# Exploring a minibinder's interface, replacement by replacement

The starting design is a 78-residue, three-helix minibinder modelled against a mostly helical face of phosphoenolpyruvate--glycerone phosphotransferase from Streptomyces.

Target sequence: MTPLVGIVLVSHSAEIALGVKSLVEQLGCGRVVVATAGGTDDGRMGTSYSGVLDALRTADAGAGVLVLPDLGSSVLTARLVLEDHPGTHAVMADAPFVEGAVAATVTAASGADLSTVVKEAEEARHISKF

Starting design: QTFIEAILEAAGEGDEERREELIEPLKFAFRMLSNAEDELIEMLEEGEADEEEIREMLREIRSSMRFILAAIEALESQ

Co-folded model of the target and the binder:
Amino acid sequence: MTPLVGIVLVSHSAEIALGVKSLVEQLGCGRVVVATAGGTDDGRMGTSYSGVLDALRTADAGAGVLVLPDLGSSVLTARLVLEDHPGTHAVMADAPFVEGAVAATVTAASGADLSTVVKEAEEARHISKF
Amino acid sequence: QTFIEAILEAAGEGDEERREELIEPLKFAFRMLSNAEDELIEMLEEGEADEEEIREMLREIRSSMRFILAAIEALESQ
């Protein structure tokens, strides 16, 4: 099987990460590796550095990884992990969390390369609000 | 409408069984977002974290919950 772009969801909430992961795994029919880092090590709201690093390693199947943080503190933690581990082929996307995760997963499932997956995730930010 | 279009595209046109299979994952995602919303509101009341960051989280969660409900409705109206 040709490796697909992997997805790391970084959230302040373990519940948000779990819910979004469950949804997007169904959309990708189990073909796209989606790993999550949500909440602190003791189960509180926040983001764990080691959790992000573990998720990054889990999601990397060899075609690159899109990293999608939900908010500022998750962005800072994800940025620090990526800066500390520059050998990983990973790009952080500036996209709405749920909408971007959906777009990224569907695009990755089609076999698109990392730059395309990132672009499609970021395009989700232009979705009309109801 | 990219979110709803992506959901419908992943479900496959005319595949009623596949479309129905996505409803429960969408409902699960909604429940998880709703739980997080409740916790964030409690955190605002207690003053435990950056108020502006929490309010930004709430805005995004609420918007995503609306999109999820719209996607469920679109799938069920088939």

Binder helix 2 lies along the target helix spanning E15 to L27. Helix 1 meets target L27, V98 and V102, while helix 3 reaches target H12, L71 and E99. All structures and binding effects here are computed predictions, not experimental findings.

Each variant is built on and compared with the working design, the best so far. Residues belong to the binder unless marked as the target's.

## P25I+F67S

P25 rests against target L23 and Q26, and F67 against target E99 and I127.

Q: This pair is predicted to impair recognition of the target. True?

A: True, so the starting design stays. I25 adds target S22, while S67 hydrogen-bonds to target E99 but loses target I127. Helix 1 also sheds contacts. Crowding at 25 or lost nonpolar surface at 67 could be responsible.

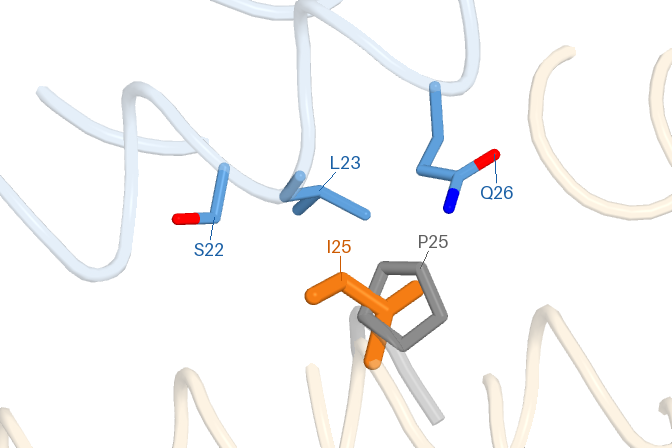
P25I beside target S22, L23 and Q26, with the old side chain gray, the new one orange and target residues blue. Only one of the repeated predictions is pictured each time, with dashes for its possible hydrogen bonds; the text counts only contacts that most of the models share.

## A36L+R66G

A36 in helix 2 sits against target I16; R66 in helix 3 has no stable target contact.

Q: Is the predicted effect on binding a gain, a loss or neutral?

A: A large loss, and the pair is dropped. The binder cannot be placed reliably, leaving no contacts to interpret. Leucine may not fit alanine's space, or glycine may destabilize helix 3.

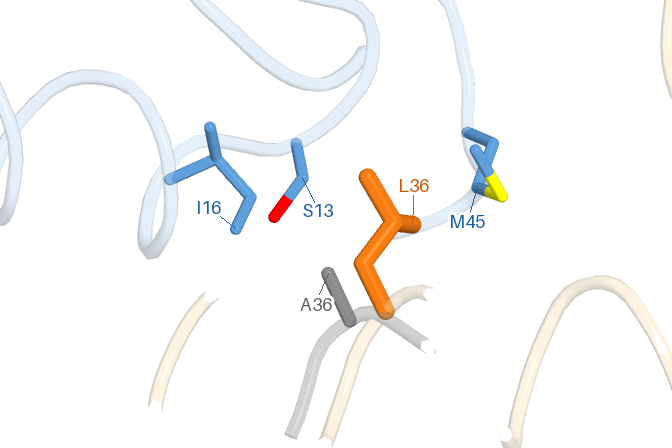
A36L with target S13, I16 and M45.

## M57F+F67M

In helix 3, M57 touches target H12 and L71, and F67 touches target E99 and I127.

Q: Is predicted binding diminished in this variant?

A: No, it is enhanced, and this becomes the working design. F57 keeps both partners and adds target I16 and D70, while M67 retains only target E99. The aromatic ring plausibly fills its site better, though either replacement could contribute.

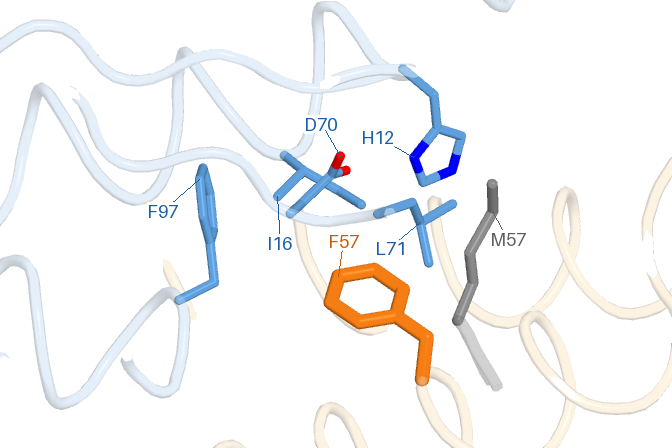
M57F among target H12, I16, D70, L71 and F97.

## P25A+S63V

P25 in helix 2 contacts target L23 and Q26; S63 in helix 3 has no consistent partner.

Q: May I ask whether this is bad news for modelled binding?

A: No, it's good news, and both are kept. A25 holds target L23, and V63 grazes target E99. The contacts explain little, but replacing proline restores a backbone hydrogen-bond donor and may steady helix 2.

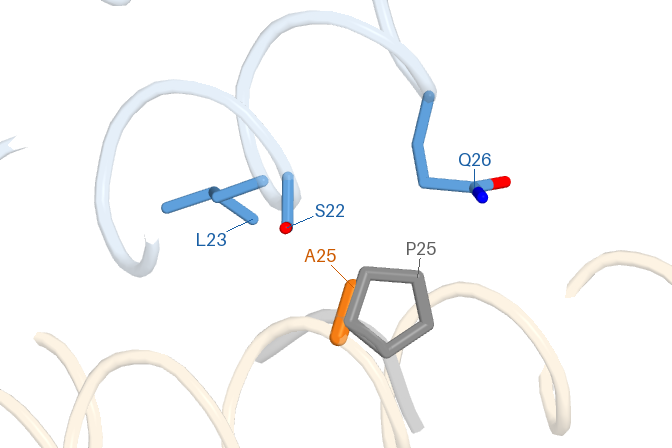
P25A near target S22, L23 and Q26.

## L26F+E39R

Along helix 2, L26 leans on target L23, and E39 on target M45.

Q: These replacements would impair predicted recognition. True?

A: True, severely, and neither is kept. F26 still meets target L23, and R39 forms a salt bridge with target E15. These favorable-looking contacts don't explain the loss; perhaps the ring fits poorly at 26.

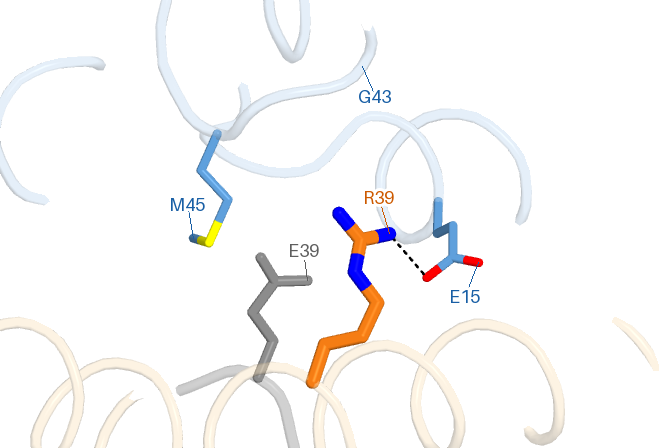
E39R with target E15, G43 and M45.

## A10S+N35M+E53G

A10 brushes target L27, and N35 hydrogen-bonds to target E15. E53 contacts target L71 and the backbone of target G72.

Q: Gain, loss or neutral for computed binding?

A: Loss, so the working design stands. All three new residues make only faint contact, and both hydrogen bonds disappear. That may be the cost, along with glycine loosening helix 3.

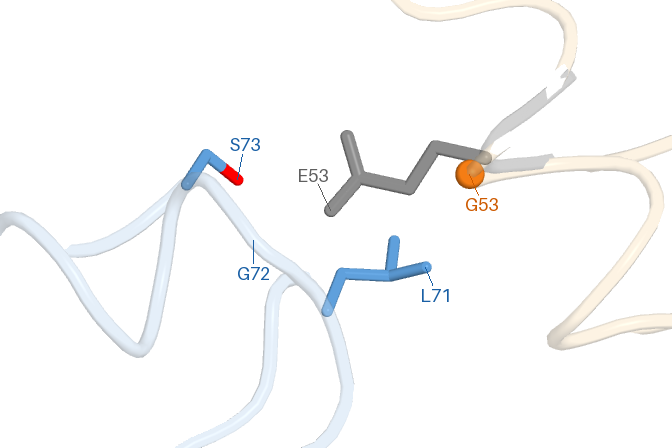
E53G beside target L71, G72 and S73.

## I7N+F28Y

I7 in helix 1 meets target L27; F28 in helix 2 covers target L18, G19 and S22.

Q: Is binding expected to diminish?

A: Yes, sharply, and the variant is discarded. N7 only skims target L27 and V106, and Y28 loses target L18. Both replacements add polar groups where nonpolar packing is probably preferred.

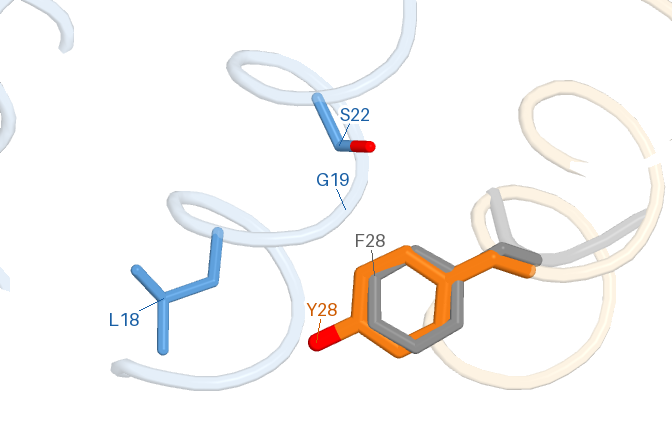
F28Y over target L18, G19 and S22.

## A29R+L33V

Midway along helix 2, A29 now touches target L23, and L33 touches target V98.

Q: Would you say this is bad news for predicted binding?

A: Yes, very bad news, and neither carries forward. No dependable bound arrangement emerges. Arginine is probably too long and charged for this snug site, and valine favors helices less than leucine does.

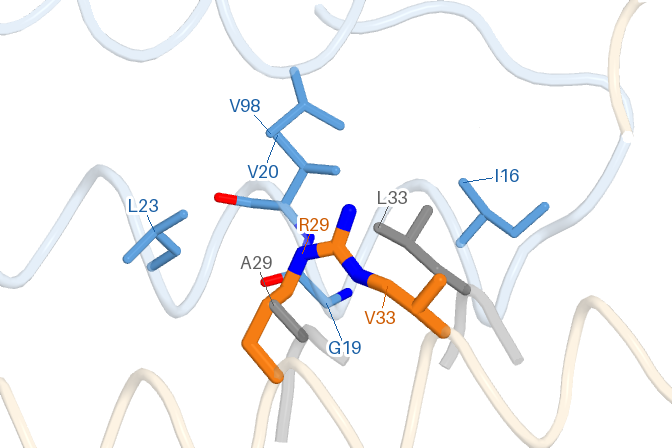
A29R+L33V with target I16, G19, V20, L23 and V98.

## F3S+I7A

In helix 1, F3 nestles against target L23, E99 and V102, and I7 against target L27.

Q: This variant would impair modelled recognition. True?

A: True, and it is set aside. S3 and A7 lose those partners, only glancing off target I127 and V106 respectively. The smaller side chains likely bury too little hydrophobic surface.

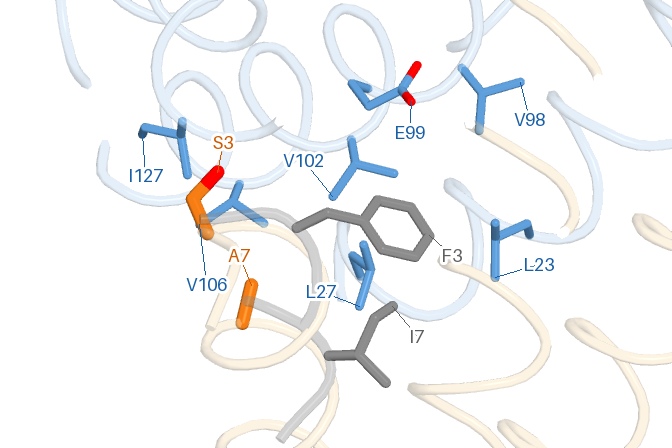
F3S+I7A near target L23, L27, E99, V102, V106 and I127.

## E21N+S64D

E21 in helix 2 grazes target Q26. S64 in helix 3 touches target V98 and hydrogen-bonds to target E99.

Q: How would you label the predicted binding change: gain, loss or neutral?

A: Gain, and both join the working design. N21 still grazes target Q26. D64 forms a salt bridge with target K129, which may outweigh repulsion from target E99. Elsewhere, T2 reaches target F130, and F3 gains a backbone hydrogen bond with target S128.

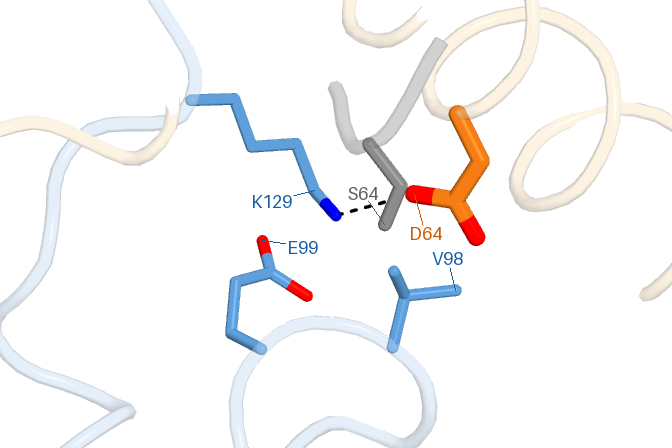
S64D with target V98, E99 and K129.

## E39F+I61V

E39 lies on target M45, near the like-charged target E15. I61 in helix 3 contacts target I16.

Q: Is computed binding diminished here?

A: No, it is about the same, and the working design is unchanged. F39 keeps target M45, while V61 scarcely reaches target I16. Relief from repulsion might offset looser packing.

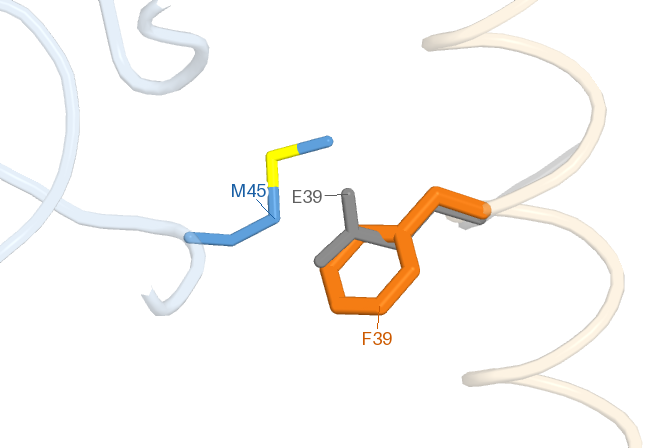
E39F beside target M45.

## R18L+E42R+A70L

R18 hydrogen-bonds to the backbone of target Q26, E42 has no lasting target contact, and A70 brushes target F130.

Q: If I may ask, is this trio bad news for predicted binding?

A: No, it's good news, and all three are adopted. L18 only skims target Q26 and R42 remains unengaged, but L70 and V63 now press against target F130. Covering that ring with helix 3 is a plausible reason, though no variant isolates it.

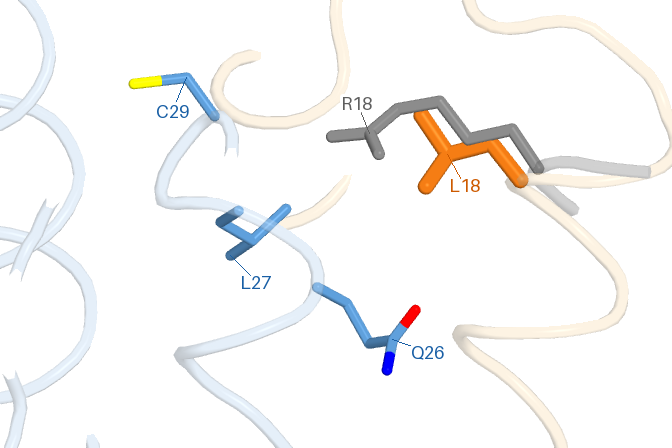
R18L near target Q26, L27 and C29.

## T2S+A29V+M32A

Near the N-terminus, T2 touches target F130. In helix 2, A29 faces target G19, and M32 spans target E15 and G19.

Q: Recognition is predicted to suffer. True?

A: Not true; it holds roughly steady, and the working design stays. S2 makes only light contacts, V29 keeps target G19, and A32 meets target E15 and I16. The larger valine may make up for trimming its neighbor.

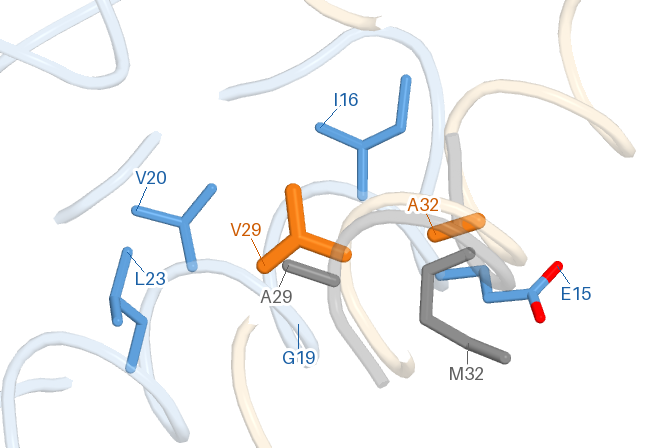
A29V+M32A with target E15, I16, G19, V20 and L23.

## Q1L+T2S+L22K

Q1 shares a backbone hydrogen bond with target S128, T2 touches target F130, and L22 rests on target Q26 and L27.

Q: Is this a gain, a loss or neutral for modelled binding?

A: A large loss, and none is retained. The binder shifts: L1 meets target V106, S2 loses target F130, and K22 finds no stable partner. Both backbone bonds to target S128 vanish. Charge at a hydrophobic contact, a displaced N-terminus, or both may be responsible.

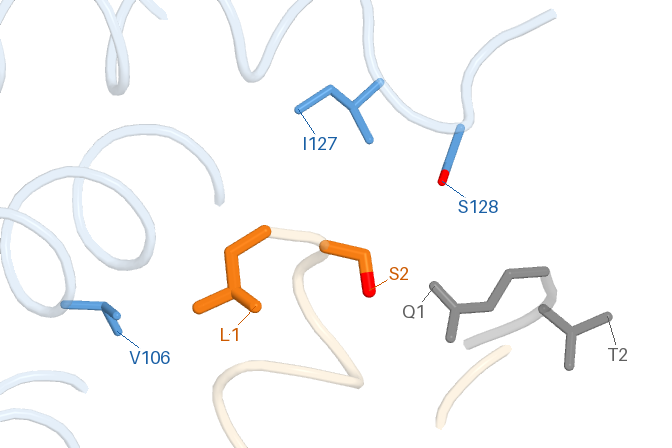
Q1L+T2S near target V106, I127 and S128, with the old binder laid onto the new pose.

## L33A+M67A

L33 in helix 2 now contacts target I16, while M67 in helix 3 lies across target V98, E99 and K129.

Q: Does predicted binding diminish with this pair?

A: Yes, greatly, so the working design stands. Both alanines hardly reach the target, and F57 loses target I16. The short side chains probably leave gaps in the hydrophobic center of the interface.

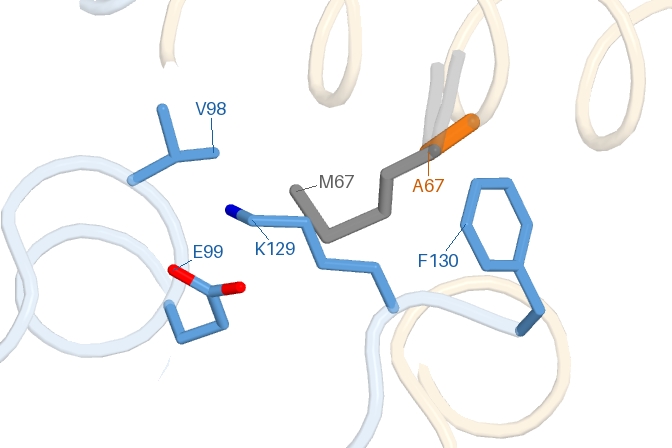
M67A beside target V98, E99, K129 and F130.

## T2S+M32A

T2 sits against target F130, and M32 against target E15 and G19.

Q: Might I ask whether this is bad news for computed binding?

A: Yes, very bad news, and the pair is dropped. S2 disengages, A32 keeps only target E15, and the backbone bonds to target S128 are lost. The roughly neutral T2S+A29V+M32A differs only by A29V, so valine compensates in this setting, perhaps by filling space that methionine vacates.

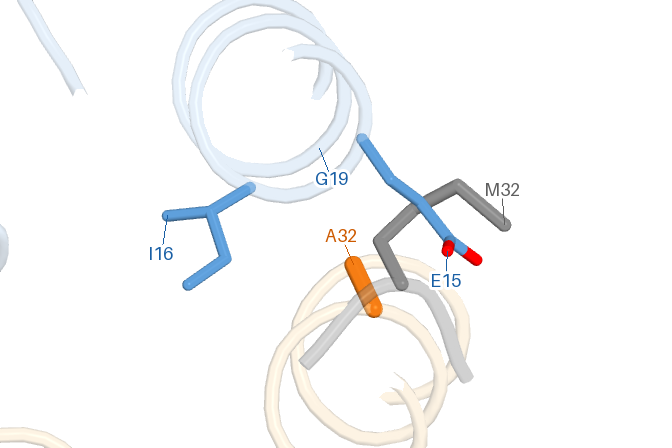
M32A with target E15, I16 and G19.

## The resulting design

The best design carries R18L+E21N+P25A+E42R+M57F+S63V+S64D+F67M+A70L. It is predicted to bind far better than the start, with a confidently modelled interface.

Final sequence: QTFIEAILEAAGEGDEELRENLIEALKFAFRMLSNAEDELIRMLEEGEADEEEIREFLREIRVDMRMILLAIEALESQ

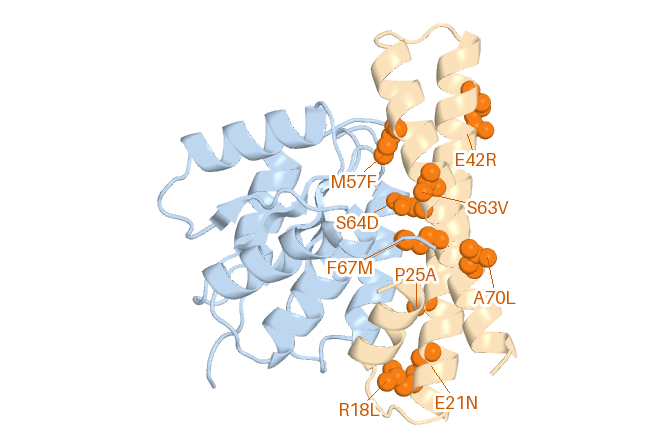
The whole final complex, with the target pale blue, the binder pale orange and side chains that differ from the start as orange spheres.

## What this target wants

The predictions favor a closely fitted, nonpolar face on helix 2: L22, L26, F28, M32 and L33 along the target helix from E15 to L27. Small residues suit 25, 29 and 36, although valine at 29 helps alongside T2S+M32A. N35 supplies a hydrogen bond to target E15.

On helix 3, they favor an aromatic residue at 57 near target H12 and L71, an acid at 64 beside target K129, and hydrophobic side chains at 63, 67 and 70 over target V98, K129 and F130. They also favor hydrophobic residues at 3 and 7, with an N-terminal backbone that pairs with target S128.

Most replacements come in groups, so individual blame is tentative. Still, the predictions argue against long side chains at 29 or 36, polar groups at 7, 22 or 28, glycine in helix 3, and trimming 33 and 67 to alanine. A new salt bridge alone does not ensure better predicted binding.